Mutating a minibinder against a ribbon-helix-helix protein

The target is a ribbon-helix-helix domain-containing protein from Alphaproteobacteria.

Target sequence: MMCRILTRREHDRFLKVTRSIRIAGHSTSIRLEAAFWETLDDMATVEGVPRARLIEQLHYEAVERHGVATSLASMLRTVCLLYQQEKIRAAPSTAEAGLIRN

Starting binder sequence: SKELEAVIQELIRVAGDIDNVSPERLIEVLERYASALDDPEAERELRRQLEEAKKADDDAIARLFDAVTMHAVSQ

Modelled complex:
């Protein structure tokens, strides 16, 4: 049912929010929609770490696999979407941060 | 369905890199998703919201794209 995809309440969830995060001693600004920040908070809770540590971990994993070519925001958006997809397809305890499916 | 799964994968790929994607491409993928739905009421509502976003601005198109993608992966 698609009747309420972009209601007034859902509109706010997709407004951009900028937050500063320290990675490797450097302050980095990340601009993401609120729904993605909520997803990162959920992932951090599942992993048992603060959100900043989760993002740092994901950053290092991305650098190891792909170098520095991919923007941090793009990587985080993709990881969030894959996490949500895996949550539905599998029991929540089997979902992994940073898992990429394509 | 297999087509629906393929379109959902495309939604994820595009939404990940949305800042580098043209509004025209966002519209194209949304229309493909609408056509892949096996729910006429859902298809009609999505097409209505897409027309509203197109009349508004590019940011509205992107917000709709993100909302649709997040909804699709949560089903």
């Amino acid at each position: 049912m698609m009747c309420r995809i972009l209601t007034r309440r859902e509109h706010d969830r997709f407004l951009k929010v900028t937050r500063s995060i320290r990675i490797a001693g450097h302050s980095t600004s990340i601009r993401l929609e609120a729904a993605f920040w909520e997803t990162l908070d959920d992932m951090a809770t599942v992993e048992g770490v603060p959100r900043a540590r989760l993002i740092e971990q994901l950053h290092y994993e991305a650098v190891e696999r792909h170098g520095v070519a991919t923007s941090l925001a793009s990587m985080l958006r993709t990881v969030c979407l894959l996490y949500q997809q895996e949550k539905i397809r599998a029991a929540p305890s089997t979902a992994e941060a940073g898992l990429i499916r394509n | 369905s297999k087509e629906l799964e393929a379109v959902i994968q495309e939604l994820i790929r595009v939404a990940g890199d949305i800042d580098n994607v043209s509004p025209e491409r966002l519209i194209e993928v949304l229309e493909r998703y609408a056509s892949a739905l096996d729910d006429p009421e859902a298809e009609r509502e999505l097409r209505r919201q897409l027309e509203e976003a197109k009349k508004a601005d590019d940011d509205a198109i992107a917000r709709l794209f993100d909302a649709v993608t997040m909804h699709a992966v949560s089903q």

All structures here are computed, so every effect on binding is a prediction, not a measurement.

1. Binder D58, in helix 4, makes no steady contact with the target. Does D58P favour binding or disfavour it? Result: It is predicted to disfavour it strongly, and the starting design remains the incumbent. No reliable binding position emerges, perhaps because proline, lacking a backbone NH, disturbs the helix that supplies much of the interface.

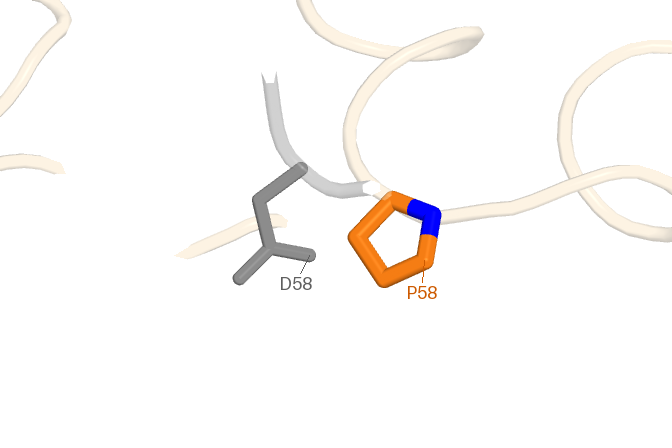
D58P, with the old side chain gray and the new one orange; target residues, blue in other close-ups, are too distant to appear. Dashes in these pictures mark polar contacts in a single prediction; the description keeps to bonds found in a majority of the models.

2. Binder D38 sits in a loop, also without a lasting target contact. Where does the D38S design land relative to the incumbent? Result: Far below it in predicted binding. The design cannot be placed on the target with confidence, and the contacts do not explain why.

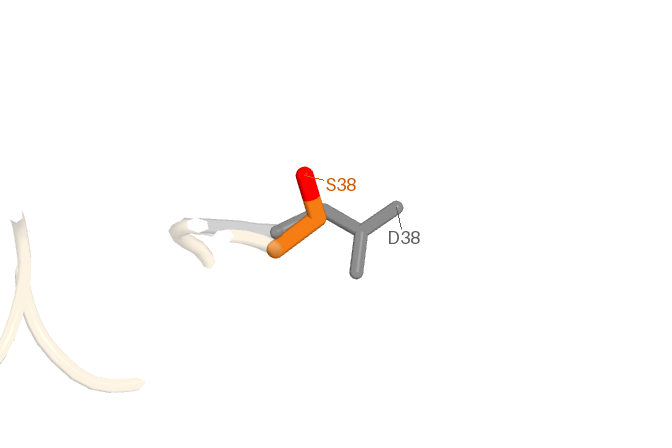
D38S overlaid on the incumbent's pose, with no target residue near enough to draw.

3. Binder R63, in helix 4, hydrogen-bonds to target H11 and lies against H11, F14 and L15. Does R63K bring about stronger binding than the incumbent's? Result: No, predicted binding weakens sharply, and the bound arrangement becomes uncertain. Lysine keeps the charge, so arginine's broad, hydrogen-bonding guanidinium group may be what matters.

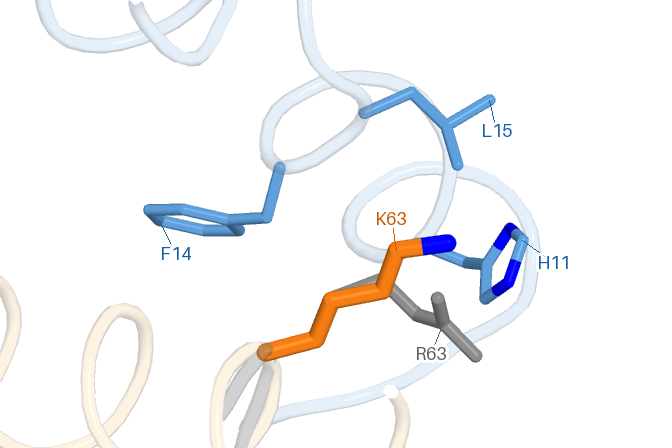
R63K overlaid on the incumbent's pose, beside target H11, F14 and L15.

4. Binder V68, in helix 4, only grazes target I5. Does V68Y favour binding or disfavour it? Result: It heavily disfavours computed binding, leaving no convincing complex. Tyrosine's ring may need more room than this position offers.

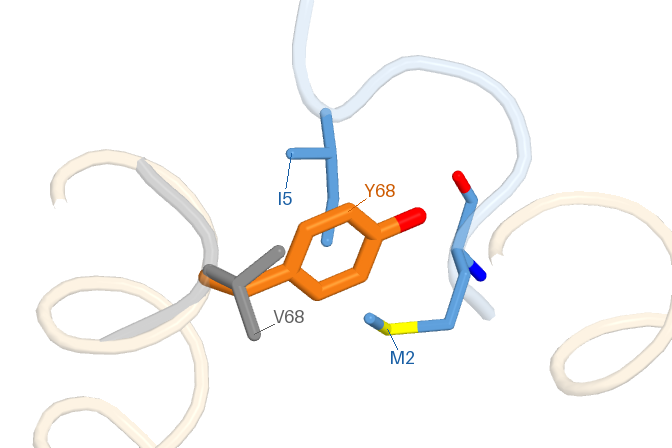
V68Y overlaid on the incumbent's pose, near target M2 and I5.

5. Binder A15, in helix 1, hydrogen-bonds through its backbone to target R77. Where does the A15G design land relative to the incumbent? Result: The prediction puts it far below, with no settled placement. Glycine could make the same backbone bond, so the cost may come from a looser helix or the missing methyl group.

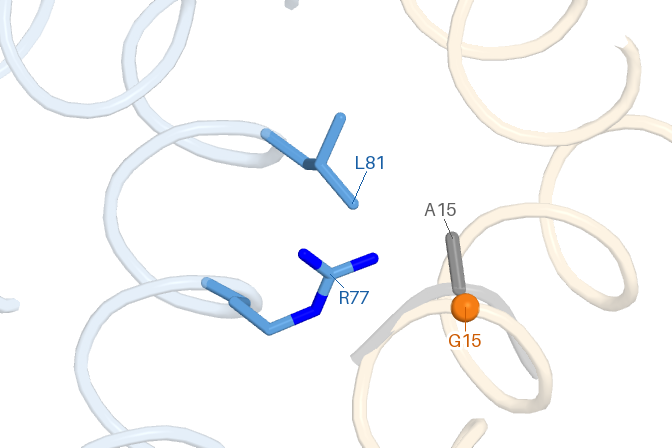
A15G overlaid on the incumbent's pose, with target R77 and L81.

6. Binder E5, in helix 1, forms a salt bridge with target R89. Does E5P bring about stronger binding? Result: No, binding is expected to be much weaker than the incumbent's, and no dependable complex appears. Proline removes the charge needed for the bridge and probably distorts the helix too.

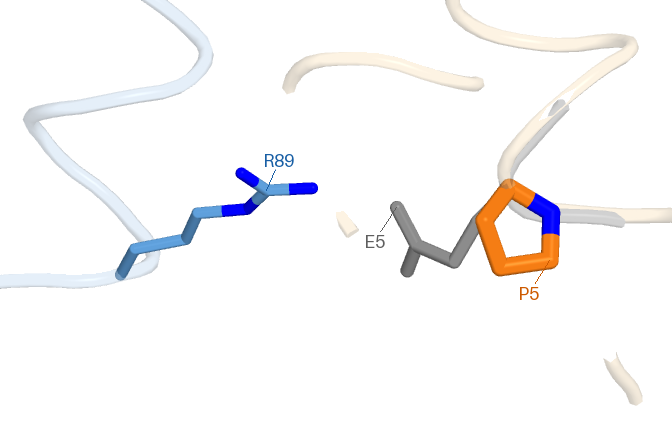
E5P overlaid on the incumbent's pose, with target R89.

7. R63N puts a short, neutral amide in place of the binder arginine that meets target H11, F14 and L15. Does it favour binding or disfavour it? Result: It greatly disfavours modelled binding, and the binder's position is unresolved. Like lysine, asparagine probably cannot reproduce arginine's combination of reach and flat contact surface.

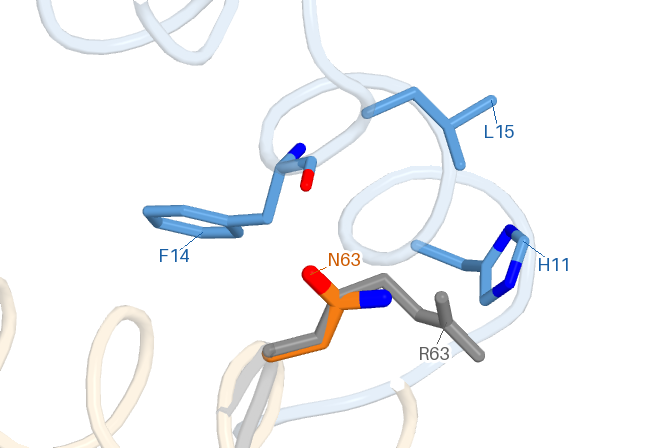
R63N overlaid on the incumbent's pose, beside target H11, F14 and L15.

8. A15E adds a negative charge where the binder's backbone bonds to target R77. Where does this design land relative to the incumbent? Result: Far below it, by prediction. Pairing glutamate with that arginine looks plausible, but no trustworthy complex supports it. A larger, charged group may fit poorly near hydrophobic target F36 and L81.

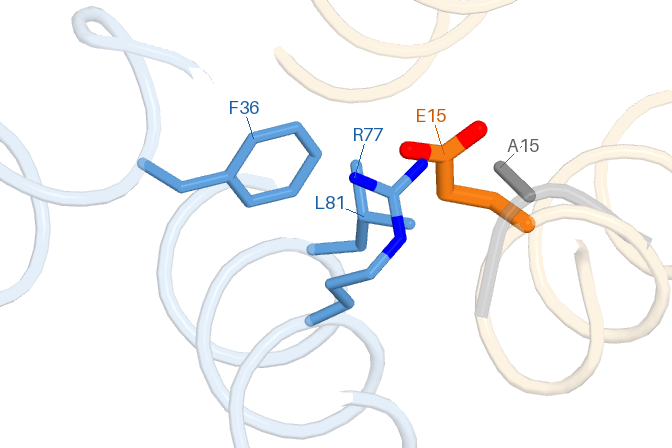
A15E overlaid on the incumbent's pose, with target F36, R77 and L81.

9. Binder A67, in helix 4, rests against target F14. Does A67H bring about stronger binding than the incumbent's? Result: No, computed binding is far weaker. The histidine touches target I5, E10 and F14 and hydrogen-bonds to the I5 backbone. These added contacts do not explain the loss, though accommodating a bulky polar ring may cost more than they return.

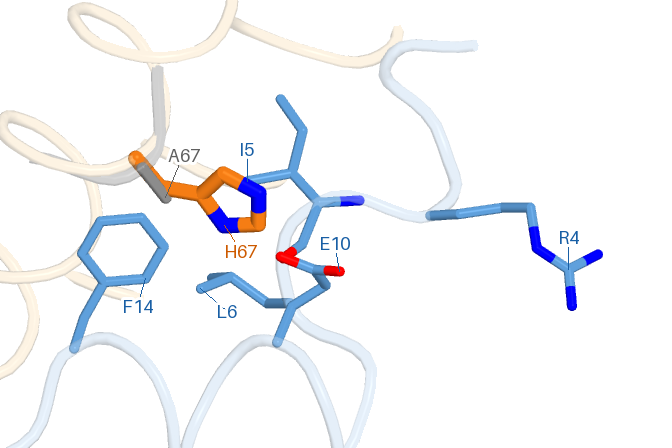
A67H among target R4, I5, L6, E10 and F14.

10. Binder loop residue D19 forms a salt bridge with target K16. Binder D66, in helix 4, touches target F14, pairs with R77 and sits near the like-charged E33. Do D19S and D66E together favour binding or disfavour it? Result: They are predicted to disfavour it severely, with no clear bound position. One mutation gives up a bridging charge and the other lengthens an acid near target E33, so either could be responsible.

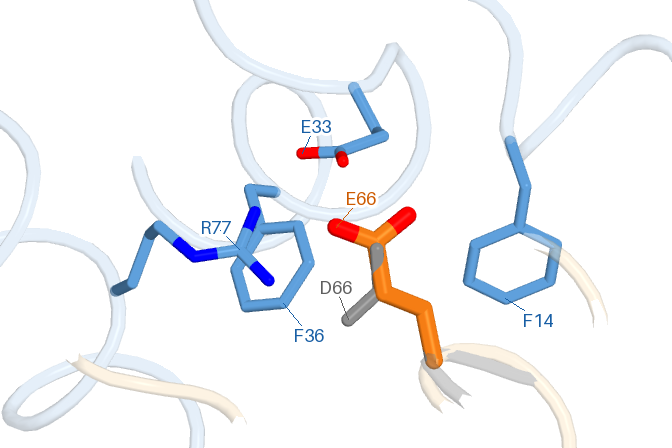
D66E overlaid on the incumbent's pose, with target F14, E33, F36 and R77.

11. A15K gives a long, positive side chain to the binder position whose backbone meets target R77. Where does this design land relative to the incumbent? Result: Far below it in modelled binding, without a reliable placement. Since glutamate also loses, size or polarity seems a likelier cause than the sign of the charge.

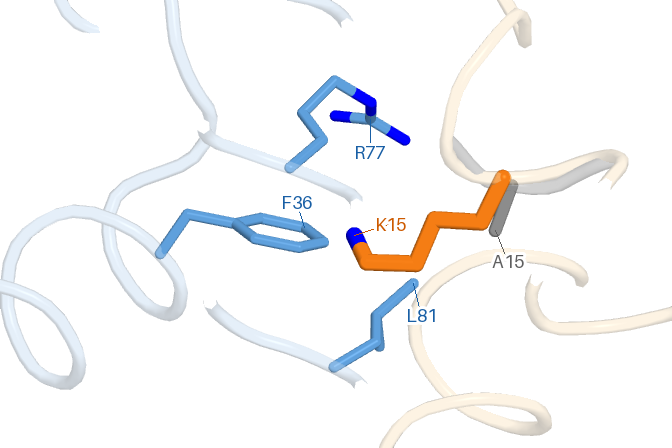
A15K overlaid on the incumbent's pose, near target F36, R77 and L81.

12. A15D places a shorter acid at that same binder position beside target R77. Does it bring about stronger binding? Result: No, predicted binding falls far below the incumbent's, and the complex is again uncertain. Alanine may suit this spot by being small, nonpolar and helix-friendly, a combination that glycine, glutamate, lysine and aspartate all lack.

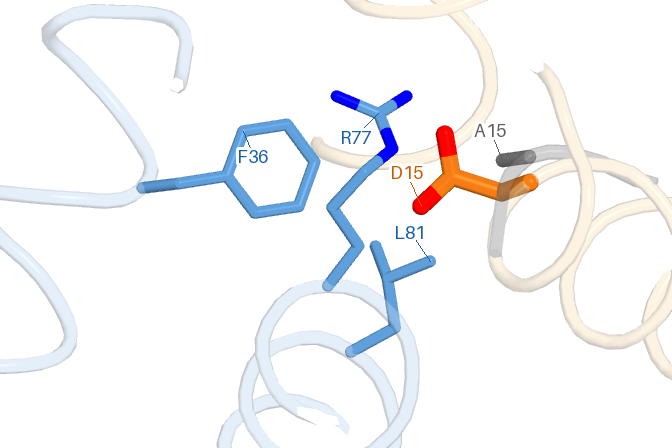
A15D overlaid on the incumbent's pose, beside target F36, R77 and L81.

13. Binder K2, at the start of helix 1, has no steady target contact, while binder Q49, in helix 3, leans on target L6. Do K2P and Q49A together favour binding or disfavour it? Result: They favour predicted binding, and both carry forward in the new incumbent. P2 still has no stable contact, and A49 only brushes target L6, so the contacts do not account for the gain. Proline is often tolerated at a helix's start and alanine favours helices, so the fold may benefit, but neither mutation can be credited alone.

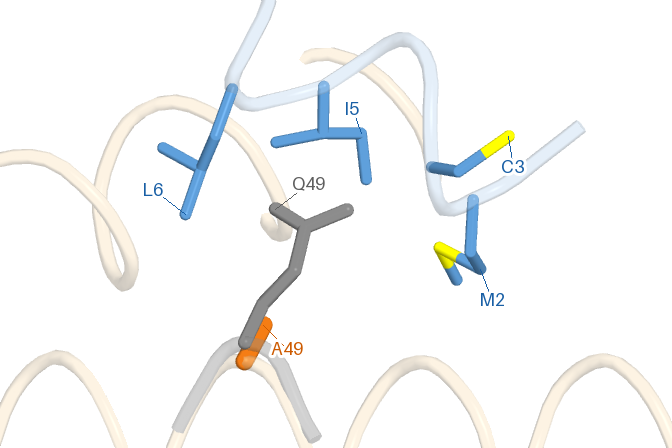
Q49A with target M2, C3, I5 and L6.

14. In the incumbent's helix 4, R63 lies against target H11 and F14, and binder M70 nestles among target F14, A35, F36, L81 and Q84. Where does a design with R63I and M70W land? Result: Far below the incumbent in computed binding, with no credible placement. Tryptophan may crowd a site that flexible methionine fits, but replacing binder R63 is already costly in single mutants, so the blame cannot be divided.

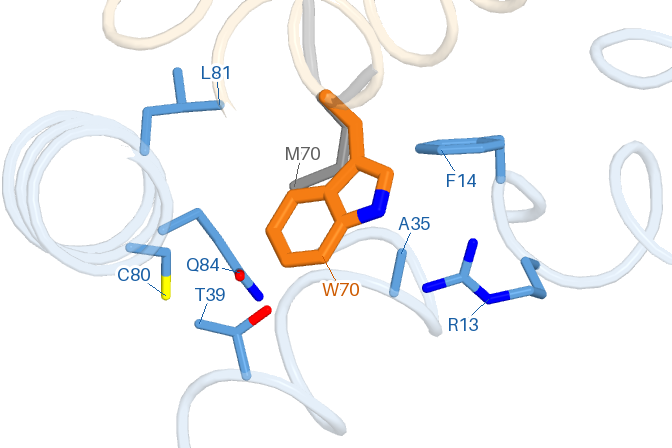
M70W overlaid on the incumbent's pose, among target residues including F14, A35, L81 and Q84.

15. Binder D66 still touches target F14 and bridges to R77, close to the acidic E33. Does D66L bring about stronger binding than the incumbent's? Result: Yes, stronger binding is predicted, and this design becomes the incumbent. Leucine sits against target F14, E33 and F36, so nonpolar contact and relief of repulsion at this position probably outweigh the lost bridge. Target R77 now pairs with binder D19 and bonds to the backbone of binder G16 instead of A15. The gain comes despite binder D19 approaching target E33, binder M70 leaving target A35, and binder H71 leaving target M2.

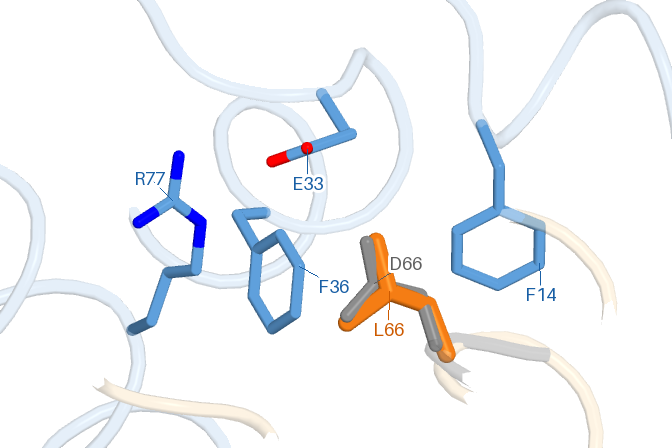
D66L with target F14, E33, F36 and R77.

16. Binder R63 contacts target H11 and F14, while binder L66 contacts target F14, E33 and F36. Do R63N and L66N together favour binding or disfavour it? Result: They strongly disfavour predicted binding, and neither is kept. Binder N63 only skims target F14. Binder N66 keeps target F14 and hydrogen-bonds to E33 but loses F36, and binder M70 parts from target Q84. The new bond probably cannot repay the lost packing, though the two mutations' effects are not separated.

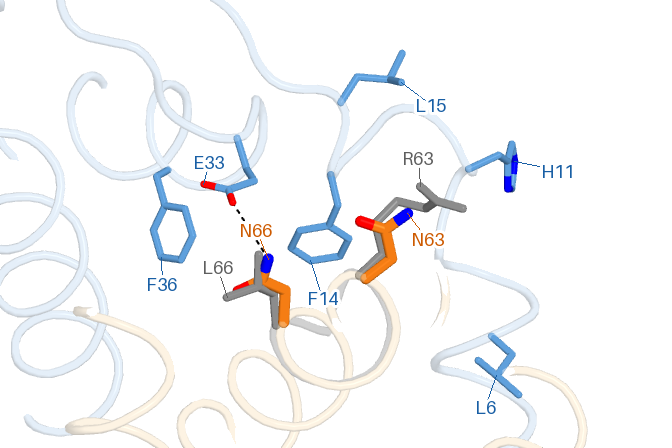
L66N and R63N with target L6, H11, F14, L15, E33 and F36.

Design 15, carrying K2P, Q49A and D66L, is the best overall. It has a confidently modelled interface and is predicted to bind far better than the start.

Final binder sequence: SPELEAVIQELIRVAGDIDNVSPERLIEVLERYASALDDPEAERELRRALEEAKKADDDAIARLFLAVTMHAVSQ

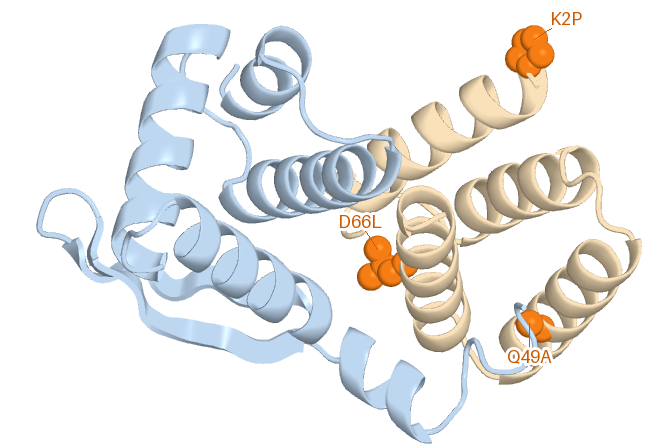
The final complex, with the target pale blue, the binder pale orange and the mutated side chains as orange spheres.

The predictions favour a binder whose helix 4 covers target F14, F36 and L81 with nonpolar side chains of modest size: leucine at 66, alanine at 67 and methionine at 70, although M70 is never varied alone. They also favour arginine at binder position 63, against target H11 and F14, and compact valine at 68, beside target I5. Binder I12, T69 and V73, all untested, extend the contact over target L81, L82 and Q85.

At the polar edge, binder G16, D17 and D19 engage target S74, R77 and K16, and alanine is preferred at binder position 15. Proline at 2 and alanine at 49 are supported only as a pair. The predictions argue against bulky rings at binder positions 67 and 68, glycine or charged residues at 15, proline at 5 or 58, serine at 38, and even a conservative replacement of R63.